# Nanobody variants against a RelE/ParE family toxin

A phenylalanine on one of the target's helices stood out in the site, with a leucine nearby, charged helical residues around it and a strand to one side. The target was a bacterial RelE/ParE family toxin from a type II toxin-antitoxin system, and the binder was a 119-residue nanobody. All structures and effects on binding were computed from a modelled interface, and none was measured.

Target sequence: MTSRVRFEDEADAEYRAAARWYEGRRTGLALEFFDAVDAAVRQIVDLPRAGAKVPRLPTSLPVRRIPVKRFPYHVVYLEESAAIRVLALAHDRRKPGYWKSRLP

Starting nanobody: DVQLVESGGGLVQAGGSLRLSCAASGFTPGIYAEYWGRQAPGKGREWVSGIYEDLPDPAYASSVKGRFTISRDNAKNTLYLQMNNLKPEDTALYYCAKLTLNDDYRIYWGQGTQVTVSS

Modelled complex:
């Protein structure tokens, strides 16, 4: 039944900012980043519960995270009945849980 | 329905030129990136060139820079790849792709058009 992946506005902004930064470092690096993020997203769609559960949240908010291979990012997501909601494309150096204000 | 259709492939001698087209239909607003990739027999996929919504210039893989040019005709909703000075190592299935963000994250792919460069 899950068929859609929706990035929260803040996660979308994080994705675009990362893409700009990587392309500025080396031409074509943004595309490698897109491929890595897409692989993580496809893994989530295929197995929504494969990501590590984020601790110390209510059981009604089963937020999970999965690494973006080769890049210092995680996809932070919440499985909903009709969609996967991406709360953050979180750089590993950000404070853990900084995205919690994005929860419903 | 979202559809990407590539055309313009074929057999060409080394040093020759081809122009690939990628006609798109069924897309809604939200396209962030449009790009060309290729896959040679027995090899993995290779990125070739791309246009990004919030970057000023198109990007090119080092192996094609100076020989290939990506462009877009917004009126025809068509992405192009002009390929000059073709080499045998450019032989591959060429495909276009589009990345959407926000509303419905997805990467869409065409079926590809074959380019064969004879020596």
């Amino acid at each position: 039944m899950t068929s859609r992946v929706r990035f929260e506005d803040e996660a979308d902004a994080e994705y675009r900012a990362a893409a700009r930064w990587y392309e500025g470092r080396r031409t074509g690096l943004a595309l490698e980043f897109f491929d890595a993020v897409d692989a993580a997203v496809r893994q989530i769609v295929d197995l929504p519960r494969a990501g590590a559960k984020v601790p110390r949240l209510p059981t009604s908010l089963p937020v999970r995270r999965i690494p973006v291979k080769r890049f210092p990012y995680h996809v932070v997501y919440l499985e909903e009945s009709a969609a996967i909601r991406v709360l953050a494309l979180a750089h590993d150096r950000r404070k853990p849980g900084y995205w919690k204000s994005r929860l419903p | 329905d979202v559809q990407l259709v590539e055309s313009g492939g074929g057999l060409v001698q080394a040093g020759g030129s081809l122009r690939l087209s990628c006609a798109a239909s069924g897309f809604t607003p939200g396209i962030y990136a449009e790009y060309w990739g290729r896959q040679a027999p027995g090899k993995g996929r290779e990125w070739v060139s791309g246009i990004y919504e919030d970057l000023p210039d198109p990007a090119y893989a080092s192996s094609v820079k100076g020989r290939f040019t990506i462009s877009r005709d917004n009126a025809k909703n068509t992405l192009y790849l002009q390929m000059n000075n073709l080499k045998p190592e450019d032989t591959a299935l060429y495909y276009c792709a589009k990345l959407t963000l926000n509303d419905d994250y997805r990467i869409y792919w065409g079926q590809g058009t074959q380019v064969t460069v004879s020596s």

Numbering ran sequentially along each chain, without an antibody scheme. In the starting model, binder Y32, A33, Y52 and L99 gathered around that phenylalanine, target F34. Binder E53 and D54 formed salt bridges with target R16 and R20, respectively, and CDR3 reached the target strand at V5. This design served as the initial running best.

1. The predicted effect of L101F+Y105I on binding was strongly detrimental. In CDR3, L101 had rested against target D12, Y15 and R16, while Y105 had contacted target V5, F7, D38 and V41. The variant could not be placed reliably, so neither replacement could be singled out, and the starting design stayed.

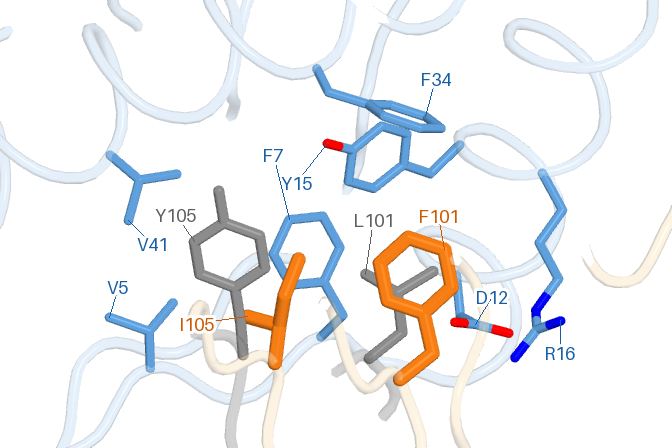
L101F+Y105I is laid onto the earlier pose, with old side chains in gray, new ones in orange and target residues, including F7, Y15 and R16, in blue. These views use one predicted model apiece and draw its polar contacts as dashes; a bond that most other predictions lack is treated as absent in the text.

2. With Y105T alone, binding was expected to be better. Threonine kept the backbone hydrogen bond to target V5 and the contact with F7, and reached Y15, but gave up tyrosine's contacts with D38 and V41. Binder I107 gained a contact with target F34 and a backbone hydrogen bond to D38, and binder Y35 hydrogen-bonded to target D35. These neighboring gains may have outweighed the lost ring. Y105T was carried forward.

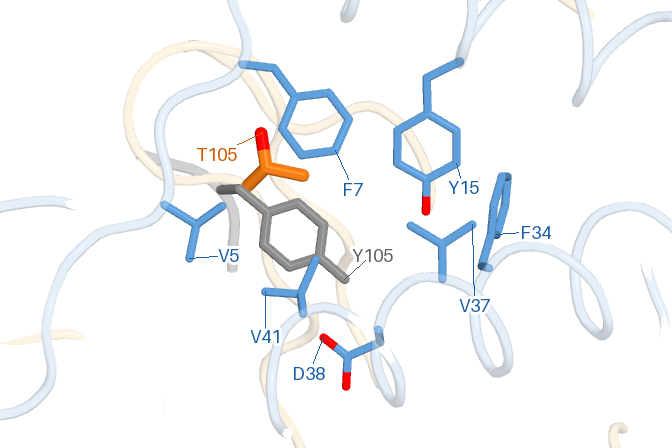
Y105T is shown with target V5, F7, Y15, D38 and V41.

3. For Y52F, the computed change in binding was a large decrease. This CDR2 tyrosine had lain against target E23, A30, L31 and F34, and the variant had no dependable placement. Only the hydroxyl was removed, suggesting that a polar tip mattered near target E23, although no hydrogen bond had been seen to explain it.

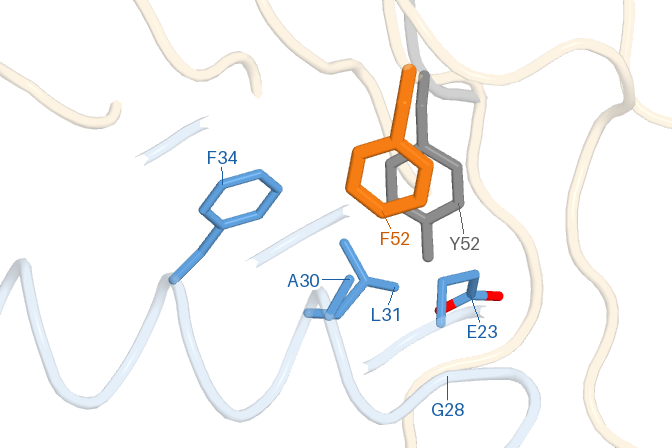
Y52F is shown with target E23, A30, L31 and F34.

4. D104V was assessed and predicted to fall far short of the running best. In CDR3, D104 had leaned against target R4, and with valine the binding geometry became uncertain. An acidic side chain plausibly suited the arginine better than a branched hydrocarbon, even without a modelled salt bridge.

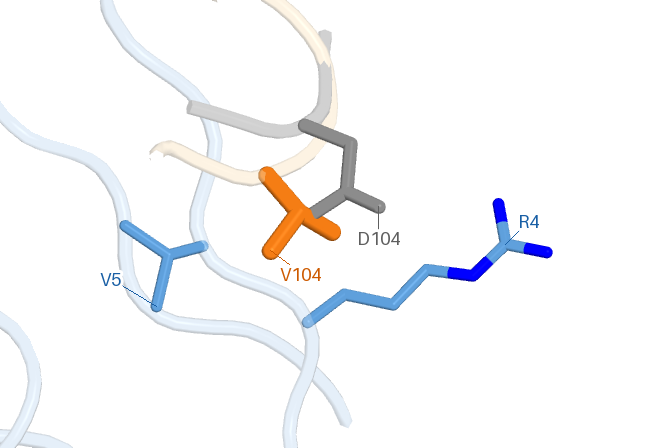
D104V is shown beside target R4 and V5.

5. The modelled effect of Y52K+R106Y on binding was severely unfavorable. Lysine removed the CDR2 ring that had met target L31 and F34, while tyrosine removed a CDR3 positive charge near target R42. Any relief of repulsion was apparently insufficient, but with no trustworthy complex the contributions could not be separated.

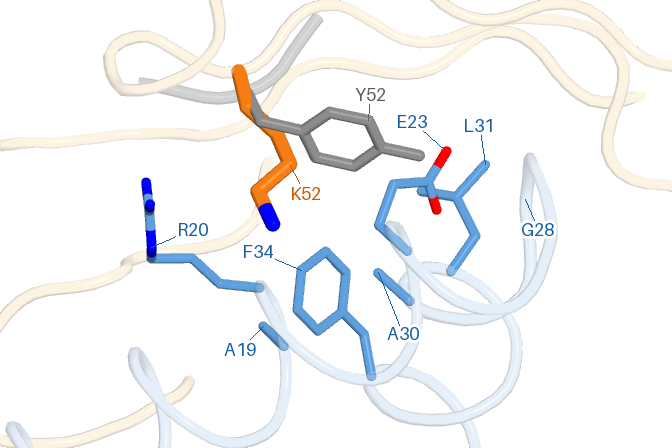
Y52K is laid onto the earlier pose near target E23, L31 and F34.

6. With T105W, binding was expected to be much poorer. T105 had hydrogen-bonded through its backbone to target V5 and touched F7 and Y15, whereas the variant found no convincing placement. Since tyrosine had fitted here, the larger fused ring may have exceeded the room beside the strand.

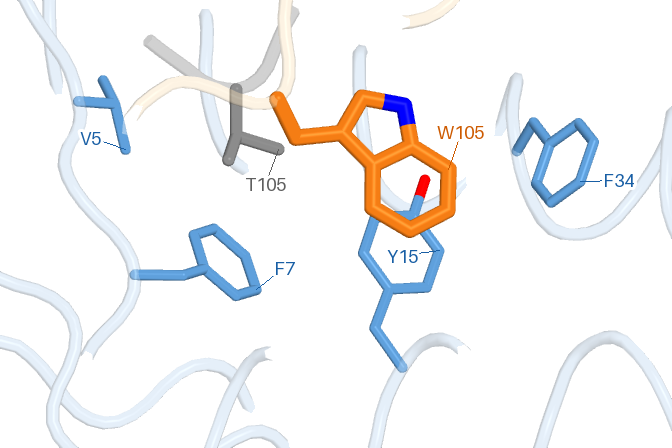
T105W is laid onto the earlier pose with target V5, F7, Y15 and F34.

7. For Y32W+N102D, predicted binding decreased sharply. Y32 in CDR1 had covered target R16, A19 and F34, and N102 in CDR3 had made backbone hydrogen bonds with target F7 and D12. Extra bulk against the helices or a new negative charge near D12 could have been responsible, but the model was too uncertain to tell.

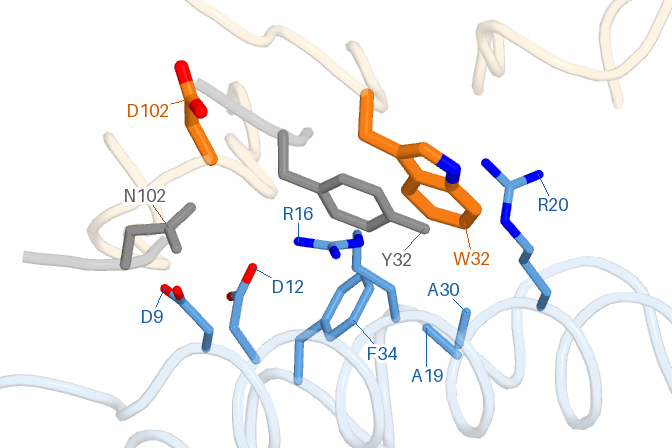
Y32W+N102D is shown with target D12, R16, A19 and F34.

8. A59Y was assessed and predicted to outperform the running best. The CDR2 alanine had only grazed target E23, T27 and G28, whereas tyrosine lay against the target loop at T27 and G28 and reached L31. Binder W47 lost its contacts with that loop, and binder Y35 lost its hydrogen bond to target D35. Filling this loosely covered edge apparently more than compensated, and A59Y was kept alongside Y105T.

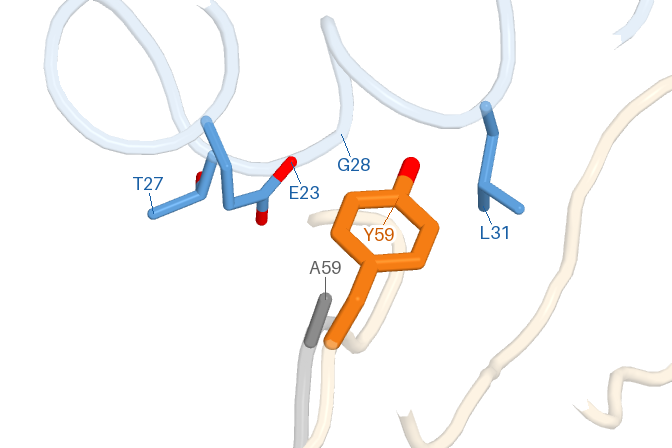
A59Y is shown with target E23, T27, G28 and L31.

9. The computed effect of L101V on binding was detrimental. Leucine had nestled against target D12, Y15 and R16, but the shorter valine only brushed D12 and R16. Binder N102 also lost its backbone hydrogen bond to target D12. A new salt bridge from binder D54 to target R16 seemingly failed to offset the shorter reach.

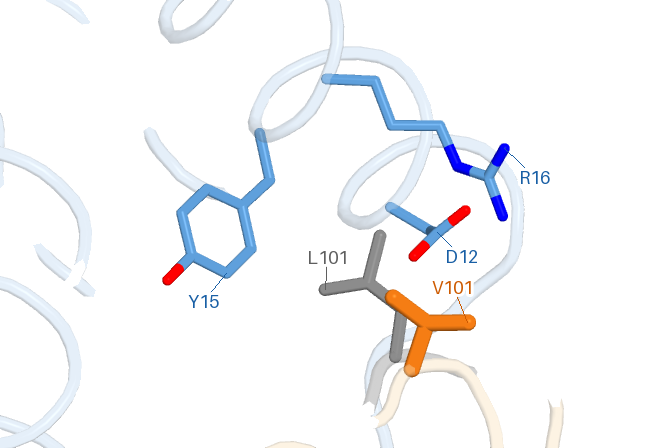
L101V is shown against target D12, Y15 and R16.

10. With Y59A+I107L, binding was expected to be far poorer. The pair removed the ring lying over target T27, G28 and L31, and reshaped a CDR3 side chain that had met target F34 and D38. No reliable complex emerged. Alanine at 59 had allowed one earlier, which cast suspicion on I107L without isolating it.

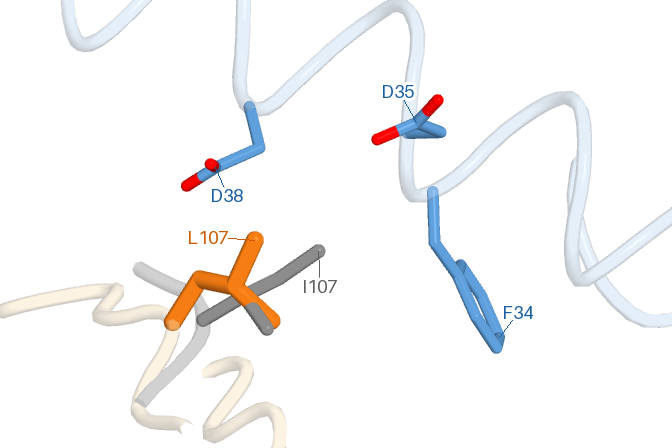
I107L is laid onto the earlier pose near target F34, D35 and D38.

11. For L101V+D103I, the predicted change in binding was a steep drop. Binder L101 had sat against the target helix and D103 had skimmed target R4, V5 and R6, but neither new residue held a consistent contact. Binder N102 lost its backbone bonds to target F7 and D12, and binder Y32 left target A19. The drop exceeded that of L101V alone, suggesting that isoleucine further unsettled CDR3.

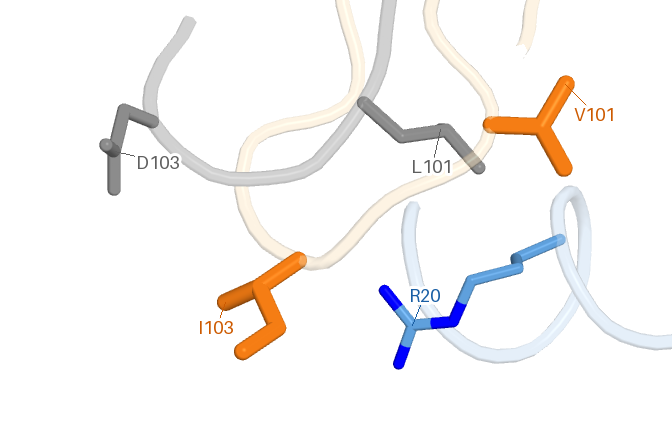
L101V+D103I is shown with target R20, with the old binder laid onto the new pose.

12. R106Y was assessed alone and predicted to trail the running best by a wide margin. Arginine had scarcely reached target D38. In a shifted pose, tyrosine hydrogen-bonded to target D12 and pressed against Y15, R16 and F34, while binder Y32 lost target R16, A19 and F34. The new ring appeared to compete for a surface that CDR1 already served.

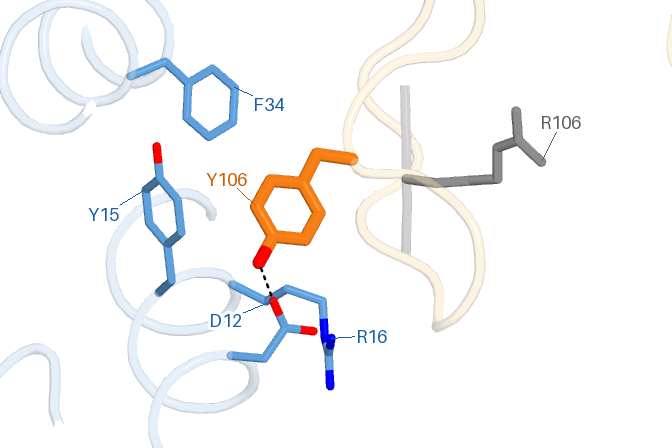
R106Y is shown with target D12, Y15, R16 and F34, with the old binder laid onto the new pose.

13. The modelled effect of Y32P+Y59E on binding was highly detrimental. The replacements stripped aromatic cover from target R16, A19 and F34 and from target T27, G28 and L31, leaving the placement unresolved. Proline might also have distorted CDR1, but the trial did not apportion the loss.

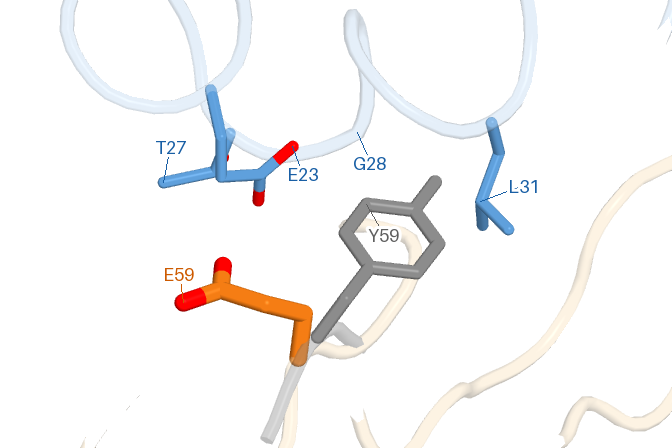
Y59E is laid onto the earlier pose beside target E23, T27, G28 and L31.

14. With Y52A, binding was expected to be much weaker. Tyrosine had spanned target E23, L31 and F34, and the alanine variant could not be positioned with confidence. Together with Y52F, this suggested that the position needed the whole tyrosine side chain.

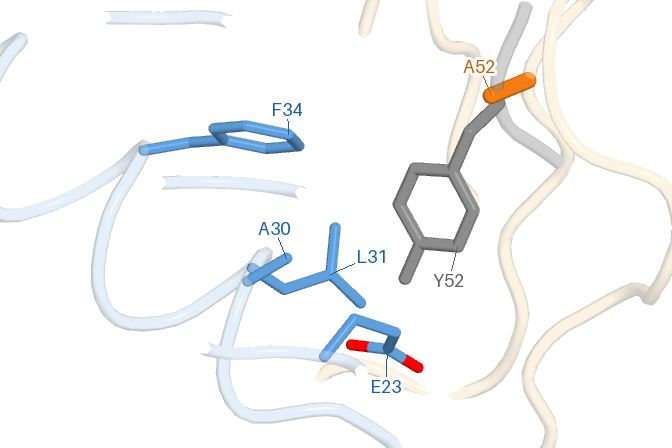
Y52A is laid onto the earlier pose with target E23, A30, L31 and F34.

15. For N102G+T105Y, the computed change in binding was an increase. Glycine kept asparagine's backbone hydrogen bonds to target F7 and D12. The restored tyrosine kept the backbone bond to target V5, lay against V5, F7, D38 and V41, and hydrogen-bonded to D38. Binder Y32 gained target Y15, while binder I107 lost target F34 and its backbone bond to D38. Threonine had been preferred in trial 2, so glycine's flexibility may have helped the loop seat the ring, although N102G was never tried alone and Y59 had arrived in between. Both replacements were carried forward.

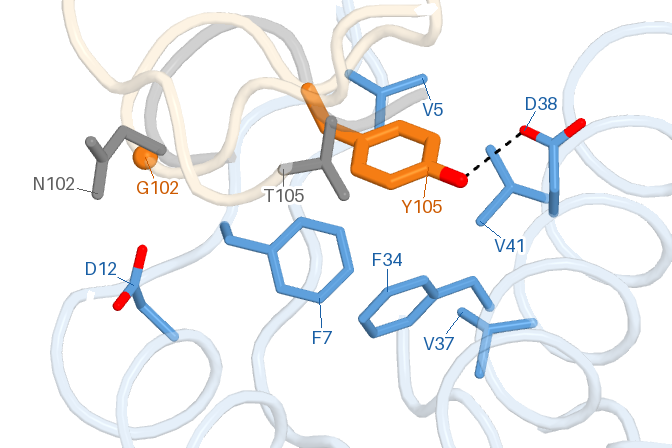
N102G+T105Y is shown with target V5, F7, D12, D38 and V41.

16. L101Y was assessed and predicted to perform far below the running best. Of leucine's partners, target D12, Y15 and R16, tyrosine retained only D12, and binder Y105 no longer rested against target D38. With valine also disfavored, the helix surface seemed to select for leucine's size and shape.

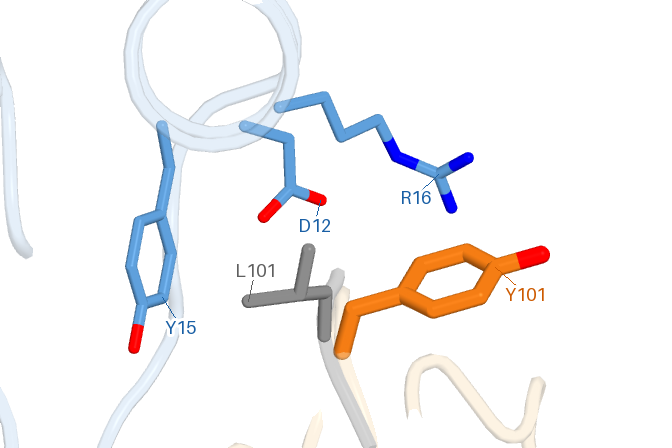
L101Y is shown against target D12, Y15 and R16.

The overall best was the design from trial 15, which differed from the start by A59Y+N102G and was predicted to bind far better.

Final nanobody: DVQLVESGGGLVQAGGSLRLSCAASGFTPGIYAEYWGRQAPGKGREWVSGIYEDLPDPYYASSVKGRFTISRDNAKNTLYLQMNNLKPEDTALYYCAKLTLGDDYRIYWGQGTQVTVSS

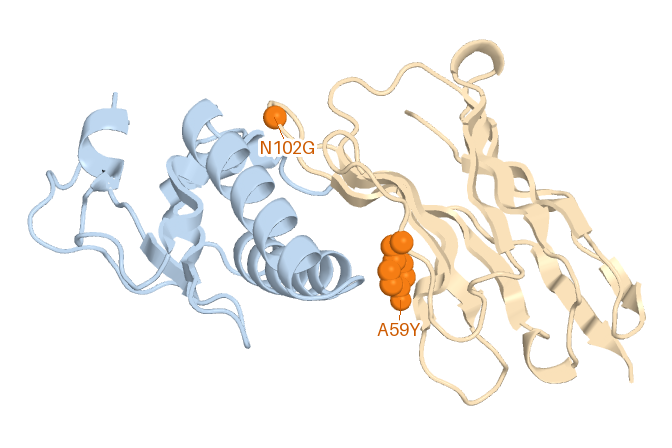
The whole final complex is shown with the target in pale blue, the binder in pale orange and the replacements A59Y+N102G as orange spheres.

The predictions favored a binder that covered target F34 and L31 with aromatic and aliphatic side chains: Y32, A33 and L99 at F34, Y35 and W47 at L31, and tyrosine at 52 across both. They also favored tyrosine at binder position 59 over the target loop and leucine at 101 against target D12, Y15 and R16. Salt bridges from binder E53 to target R16 and from binder R45 to target D35 accompanied this core, though neither was tested. Along the target strand, the preferred CDR3 made backbone hydrogen bonds to V5 and F7, kept aspartates at 103 and 104 near target R4, and combined glycine at 102 with tyrosine at 105. On the binder, the predictions argued against trimming Y52, shortening L101 or making it aromatic, exchanging those aspartates for hydrophobic residues, and placing tryptophan at 105 or tyrosine at 106.